The surface of phosphosulfolactate synthase that this nanobody covers centres on a helix bearing a methionine, a glycine and two acidic side chains. Neighbouring loops add arginines and a small hydrophobic patch.

Target sequence: MTGSFLDLPQRGGKPRERGLTHVLDRGLSLAQVDGLIEVAGDAVDIVKLGWGTAVVTQNLEAKLARYRDHGIPVVLGGTLTELAIAQERVEGLVAWLRELGIAHVEISDGTIRLPHERKLALIERLAADFTVLSEVGSKDAERIMAPYVWVEQIERELAAGAWKVIAEARESGTAGIYRADGEVRMGLIDEIAHAIPPQRLLFEAPQREQQVWFLRRFGIDVNLGNIAPDDVLSLETLRRGLRSDTADTAMPDAARDAAREERERR

Starting nanobody: QVQLQESGGGLVQPGGSLRLSCAASGDVSSILAMGWYRQSPGKQRELVATISRYGSTEHVYSVKGRFTISRENAKNAWYLQMNSLKPEDTGVYYCHAELDGEPDSWGQGTQVTVSS

Folding the sequences together gives this model.
């Protein structure tokens, strides 16, 4: 057992129902995929091929086989699904996902104008064949959605068959559940979590400070998305209290006070 | 719309205490969370502490154990109790409100100076 001399927060084994690490693959080469799997594969629960990159990835089937051979589910980014909706090609997307052996689908509406009732019908349709991740939130940092709208959309999307609902943040973590400077909208998150069990949500948290915030607020089993491949191992240390930002979660009270004083000096 | 007014800043010696107050007026029922931010000389504004409508609090590690955010719903007032003040705590402190469906609201700021 690695590090057995320490009392660390326990992590469930894969496949996980909670505490998901959802990785954003923006165009990794096979060597980079192999490297990620080699050092951190046990910490990766699902990989998203970002946006529409699957369409332009020359070695797509080889990449999918690498993730599949190591038991890592792949989902294609929601922008691709939105394009398929806009072009009236959803059944073409379904056929392509089946051909590729992909069992997960993401559906969002941040790029297109999609009436919510139509989104719900599409979620229901897709859930018949796939594990569905839906996405709620605006990619526009200037647009503010009221919390009751977030809650209503999330509840209805879960009822339509979504496995998890992604709380939108953009790749950069600067919209949706965050302010433009990347700071968490704490009030919004607490309104959502008051109504929706956090294990049904996946919070996009591409920045370290965002990951720390969610871990401290909801614990090590919070579902976090859009994690950069290079940050997977670092995030695992945050979950286990093996990094200064969260080390006090693995310490006795006296040592916790000392660790806090050390952070104050920085 | 919500208007925020801070008070309680001032000059204090190291080790001393101050209590900042933030009074909210206007559509106070739209407030989802309140926060205190500070801007130290030569630095960007940073979060100090927040409290949500449901009472959840967050304090940055540099102030945890020394500062306490709280609220008094009957007065639509929020407070930052600052104890064991250090010179590093010097800066302008801003009250902040996260609002339901509207842009955030900020106070004008109150100066805190920790100096011997």
């Amino acid at each position: 057992m690695t590090g057995s001399f320490l009392d660390l927060p326990q992590r469930g084994g894969k496949p996980r129902e909670r505490g998901l690490t959802h990785v954003l693959d923006r165009g990794l080469s096979l060597a980079q995929v192999d490297g990620l799997i080699e050092v951190a594969g046990d910490a990766v629960d699902i990989v998203k091929l970002g946006w529409g990159t699957a369409v332009v990835t020359q070695n797509l089937e080889a990449k999918l086989a690498r993730y599949r051979d190591h038991g890592i589910p792949v989902v294609l980014g929601g922008t691709l699904t939105e394009l398929a909706i806009a072009q009236e090609r959803v059944e073409g997307l379904v056929a392509w996902l089946r051909e590729l052996g992909i069992a997960h689908v993401e559906i969002s509406d941040g790029t297109i104008r999609l009436p919510h009732e139509r989104k719900l019908a599409l979620i229901e349709r897709l859930a018949a064949d796939f594990t569905v991740l839906s996405e709620v939130g605006s990619k526009d940092a200037e647009r503010i959605m009221a919390p009751y709208v977030w809650v209503e959309q999330i509840e209805r999307e879960l009822a339509a068959g979504a496995w998890k609902v992604i709380a939108e943040a953009r790749e950069s973590g600067t919209a949706g559940i965050y302010r433009a400077d990347g700071e968490v909208r704490m009030g919004l998150i607490d309104e959502i979590a008051h109504a929706i069990p956090p294990q049904r949500l996946l919070f996009e948290a591409p920045q370290r400070e965002q990951q720390v915030w969610f871990l401290r607020r909801f614990g090590i089993d919070v579902n976090l998305g859009n994690i950069a491949p290079d940050d997977v191992l670092s995030l695992e240390t945050l979950r286990r209290g093996l990094r200064s930002d969260t080390a006090d979660t693995a310490m006795p009270d006296a040592a916790r006070d000392a660790a806090r004083e050390e952070r104050e000096r920085r | 719309q919500v208007q925020l007014q801070e008070s309680g800043g001032g000059l204090v010696q190291p080790g001393g205490s101050l209590r900042l107050s933030c009074a909210a007026s206007g559509d106070v029922s739209s407030i989802l969370a309140m926060g205190w931010y500070r801007q130290s000389p030569g630095k960007q504004r940073e979060l100090v502490a927040t409290i949500s409508r449901y009472g959840s609090t967050e304090h940055v590690y540099s102030v945890k154990g020394r500062f306490t955010i709280s609220r008094e719903n009957a007065k639509n007032a929020w407070y930052l109790q600052m104890n064991s003040l250090k010179p590093e705590d010097t800066g302008v402190y801003y009250c902040h409100a996260e609002l339901d469906g509207e842009p955030d609201s900020w106070g004008q700021g109150t100066q805190v100076t920790v100096s011997s």

All structures are computed, and each edit's effect on binding is judged by a model's score for the interface, not by measurement. Numbering is sequential along each chain rather than by an antibody scheme. Each mutant is built on, and compared with, the best design so far, called the parent sequence.

At the start, the binder's CDR2 lies against target D190, E191 and H194. In CDR3, E98 hydrogen-bonds to the backbone of target M186, G187 and L188, and both E98 and D104 form salt bridges with target R179.

The first mutant, D100E, lengthens a CDR3 aspartate that only grazes target A146 and P147. The two designs are about level by the score, so the parent sequence stays. The glutamate rests against target P147, and binder R53 gains packing on target E191, but these contacts bring no evident benefit.

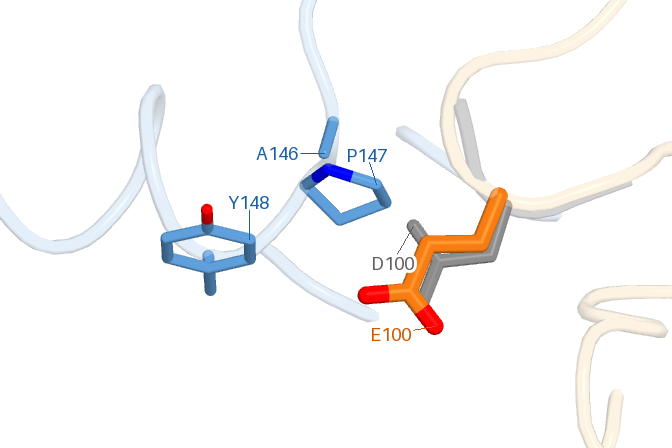
D100E beside target A146, P147 and Y148, with the old side chain in gray, the new one in orange and target residues in blue. The close-ups each come from a single predicted structure, whose polar contacts are dashed; the discussion ignores those that don't recur across predictions.

S56L replaces a CDR2 serine that hydrogen-bonds to target D190. This mutant is superior by the score and becomes the parent sequence. The leucine gives up that bond and lies against target R217, while binder Y61 loses its hydrogen bond and packing with target R216. Nonpolar contact along the arginine's long side chain may outweigh those losses.

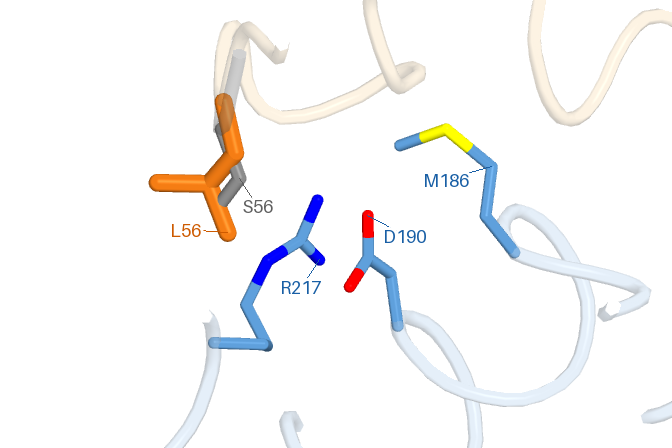
S56L with target M186, D190 and R217.

Y54R exchanges a CDR2 tyrosine that sits against target D190, E191 and H194 and hydrogen-bonds to E191. The result is far inferior by the score, and the edit is dropped. The model cannot place this mutant reliably, so there are no new contacts to explain the result.

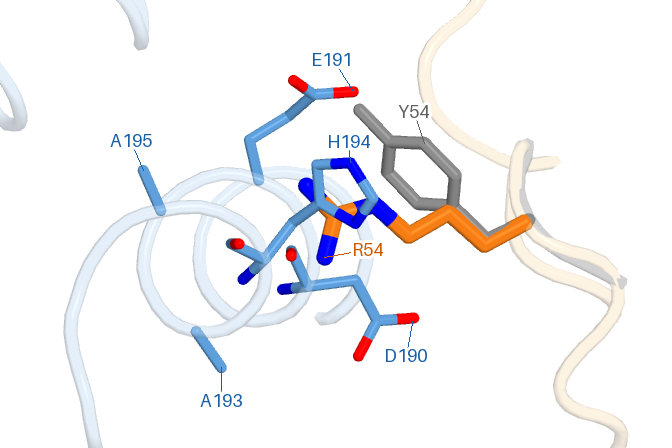
Y54R laid onto the parent sequence's pose, near target D190, E191 and H194.

In CDR3, H96D alters a histidine that just brushes target R179. The score is essentially unchanged, and the histidine stays. The aspartate does form a salt bridge with R179, but that arginine already pairs with binder E98 and D104, so a third acid may have little to add.

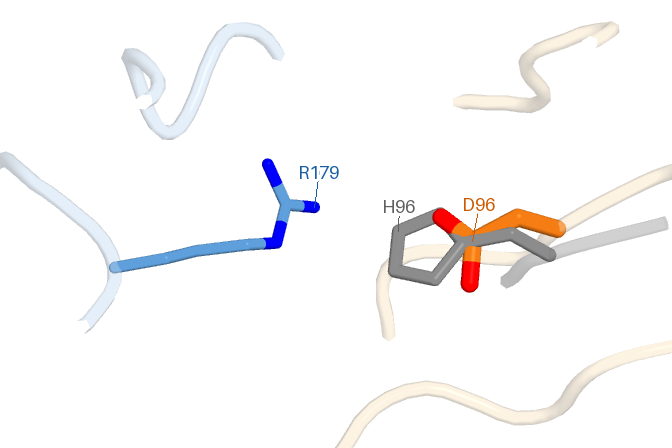
H96D beside target R179.

D100V puts a branched, nonpolar side chain in place of the aspartate at the edge of target A146 and P147. By the score it is inferior, and it is set aside. The valine touches the same two residues just as lightly, so the contacts do not explain the drop.

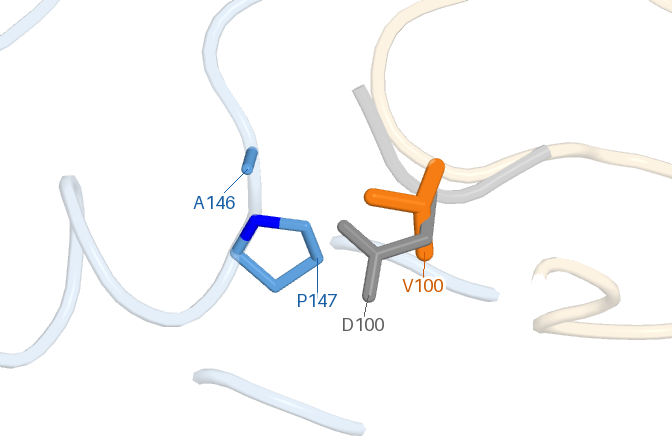
D100V with target A146 and P147.

D100S shortens that same aspartate, still in faint contact with target A146 and P147. It proves superior by the score and is carried forward alongside S56L. Serine's own contact is equally faint. Binder R53 gains packing on target E191, but it also did so with D100E, to no advantage. One reading of all three substitutions is that this loop position suits a small, polar, uncharged residue.

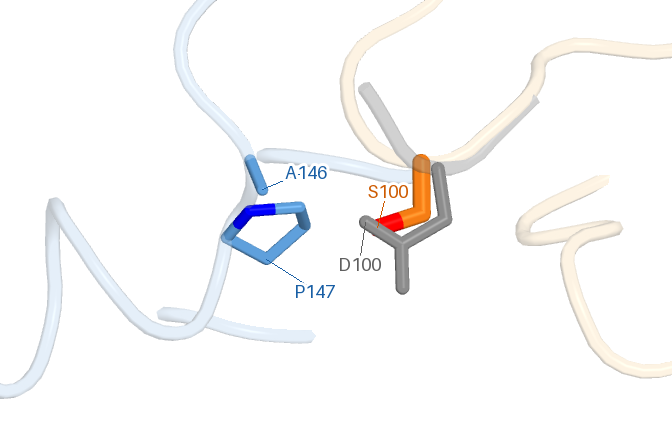
D100S with target A146 and P147.

Next door, G101V adds a side chain where CDR3 skims target I144, M145, A146 and P147. The mutant is inferior by a wide margin and is not kept. Valine meets target A146 and binder S100 settles against target P147, but three contacts disappear: binder L56 with target R217, binder E58 with target W213, and binder P103 with target I144. Losses so widely spread suggest that the added bulk shifts how the nanobody sits.

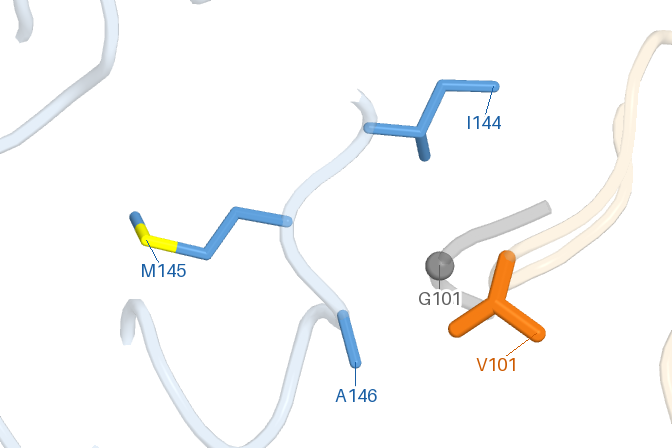
G101V beside target I144, M145 and A146.

S52R+R53E+D104F changes three polar contacts at once. Binder S52 touches and hydrogen-bonds to target D190, binder R53 lies against target E191 in a salt bridge, and binder D104 pairs with target R179. The score puts the combination far below the parent sequence, and it is discarded. No dependable pose emerges. Crowding at position 52, an acid facing E191 and a lost salt bridge to R179 are all plausible causes, but this mutant cannot separate them.

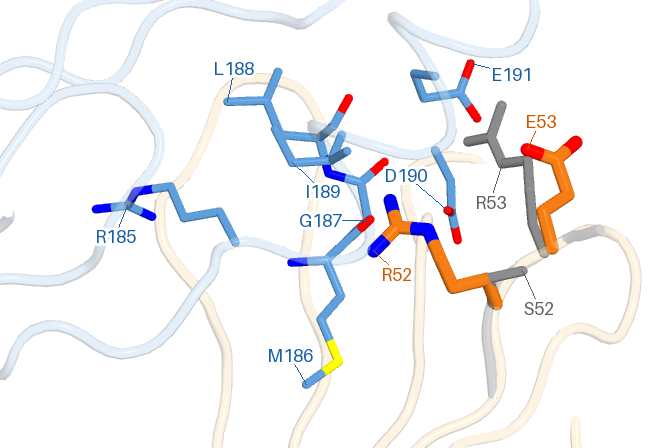
S52R and R53E laid onto the parent sequence's pose, along target R185 to E191.

S52T adds a methyl group to the serine that touches and hydrogen-bonds to target D190. Superior by the score, it joins the parent sequence. Threonine keeps both interactions and also reaches target M186. Binder L56 now contacts target M186 and D190 as well, although binder R53 loses its packing on target E191. The likely gain is a snugger nonpolar cluster around the methionine, with the hydroxyl's bond preserved.

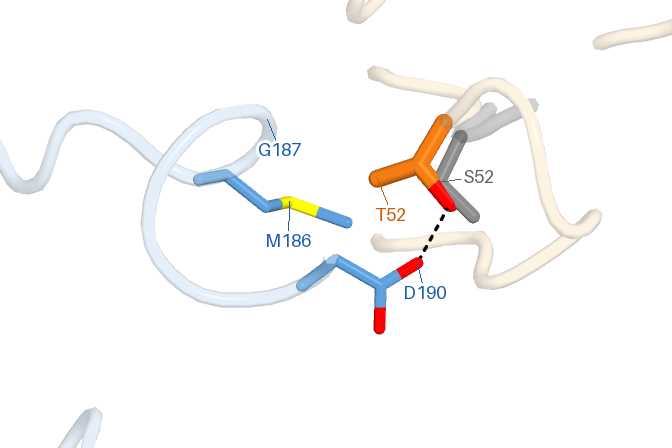
S52T with target M186, G187 and D190.

G101V is now made in the parent sequence that carries T52, where the glycine still passes lightly over target I144 to P147. It comes out inferior by the score, and glycine is retained. Valine contacts target I144 and A146, and binder S100 gains target P147, while binder P103 again loses target I144. The valine seems to win its contacts at the expense of the loop's existing fit.

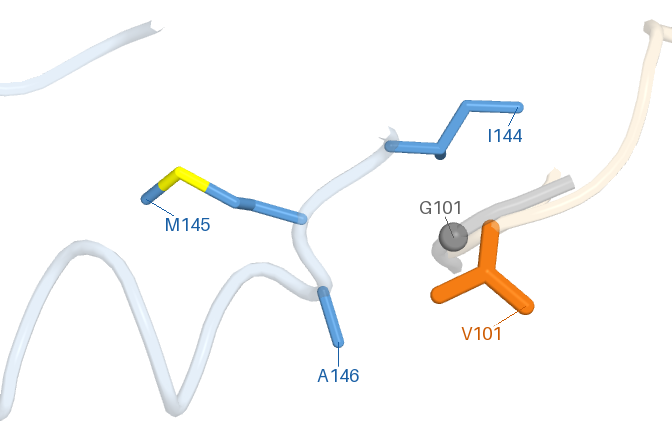
G101V in the T52 background, with target I144, M145 and A146.

G101L places a longer side chain at the same glycine, next to target I144 to P147. This mutant is far inferior by the score and goes no further. Leucine rests on target A146 with no contacts lost elsewhere, so the contacts alone do not account for the penalty. Taken with the valine results, it suggests that the loop needs glycine's small size or backbone freedom.

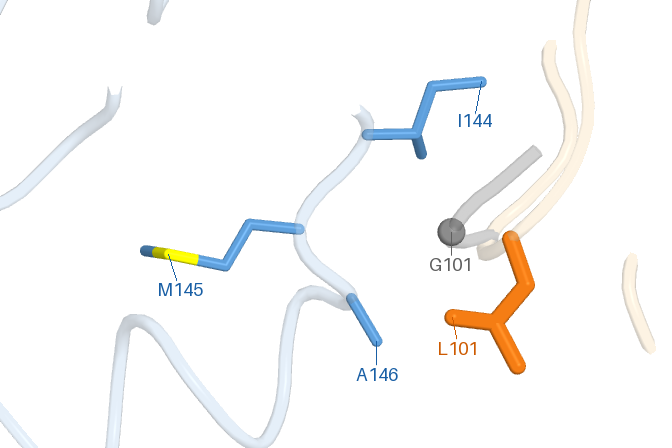
G101L beside target I144, M145 and A146.

V28I+T50P+Y54R spans two loops. In CDR1, V28 has no lasting contact with the target. In CDR2, T50 leans on target M186, and Y54 on target D190, E191 and H194. The mutant is superior by the score, and all three edits enter the parent sequence.

I28 still makes no steady contact, and P50 stays against M186. R54 keeps the tyrosine's packing partners and adds a salt bridge to target E191 and a hydrogen bond to target H194, while binder L32 loses touch with E191. Arginine suits this acidic patch chemically, yet Y54R alone was far inferior in an earlier parent sequence. Proline may shape CDR2 to accommodate it, or the edits adopted in between may matter. No single edit can take the credit.

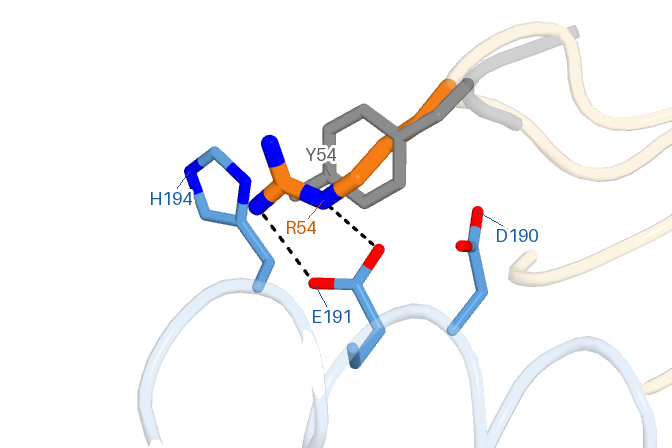
Y54R within the triple mutant, with target D190, E191 and H194.

D104I swaps the CDR3 aspartate that pairs with target R179 for a hydrophobic residue. By the score the mutant is greatly inferior, so the aspartate remains. The model finds no trustworthy placement for it. Because this edit stands alone, it points to D104 as important, probably through its salt bridge, which the earlier mutant containing D104F could not make either.

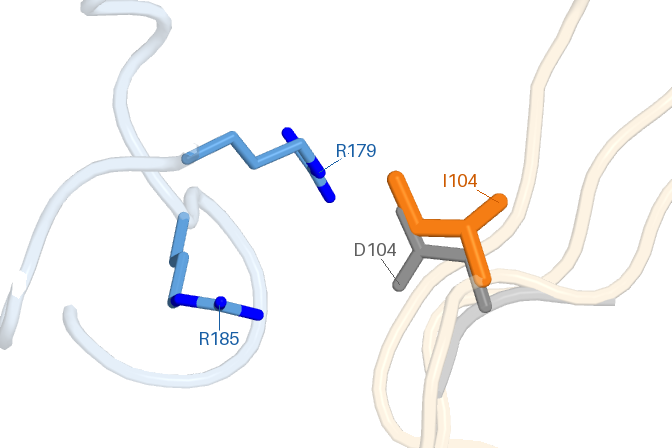
D104I laid onto the parent sequence's pose, near target R179 and R185.

A33F enlarges a CDR1 alanine that scarcely reaches target G187. It is inferior by the score and is left out. The ring lies on target M186 and binder H96 gains contact with target R179, but binder E98 loses its hydrogen bond to the M186 backbone. The extra packing apparently does not repay the disturbance to that polar anchor.

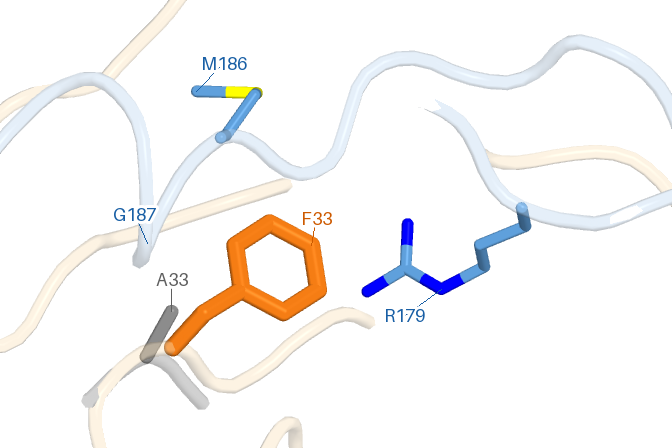
A33F with target R179, M186 and G187.

The best design overall is V28I+T50P+S52T+Y54R+S56L+D100S. It is far superior to the starting nanobody by the score, and its interface is predicted with confidence.

Final sequence: QVQLQESGGGLVQPGGSLRLSCAASGDISSILAMGWYRQSPGKQRELVAPITRRGLTEHVYSVKGRFTISRENAKNAWYLQMNSLKPEDTGVYYCHAELSGEPDSWGQGTQVTVSS

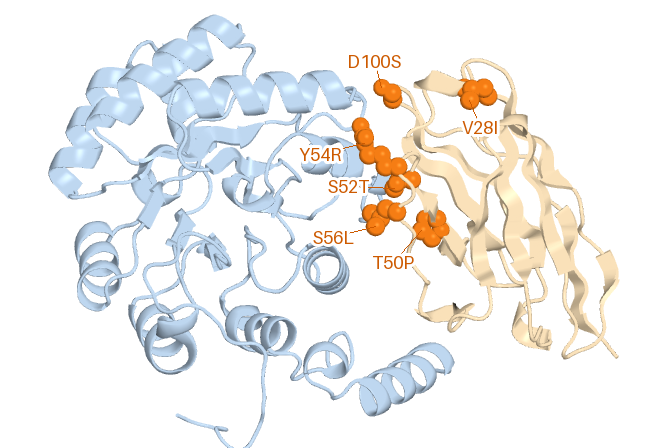
The whole final complex, with the target in pale blue, the binder in pale orange and the side chains that differ from the start as orange spheres.

The predictions favor a binder that meets each part of this surface with matching chemistry. Target R179 calls for acids at binder positions 98 and 104, with E98 also holding the backbone of target M186 to L188. A further acid at 96 adds nothing evident. Target D190 and E191 are best met by a small hydroxyl-bearing residue at binder 52 and arginines at 53 and 54, though R54 is favored only in the context that includes I28 and P50. Around target M186, the model prefers the moderate nonpolar bulk of binder T52 and L56, next to P50, with the leucine extending to target R217.

Binder L32, Y37, E58 and P103 complete the modelled interface at target P147, E183, W213 and I144 respectively, although they, like E98, are untested by edits. Beside target I144 to P147, the predictions favor a compact CDR3, with serine at 100 and glycine at 101. They disfavor branched hydrophobic residues at those two positions, a bulky ring at 33 and loss of the acid at 104. Added contacts alone are no assurance of better predicted binding, especially where they disturb the loop fit or polar anchors already in place.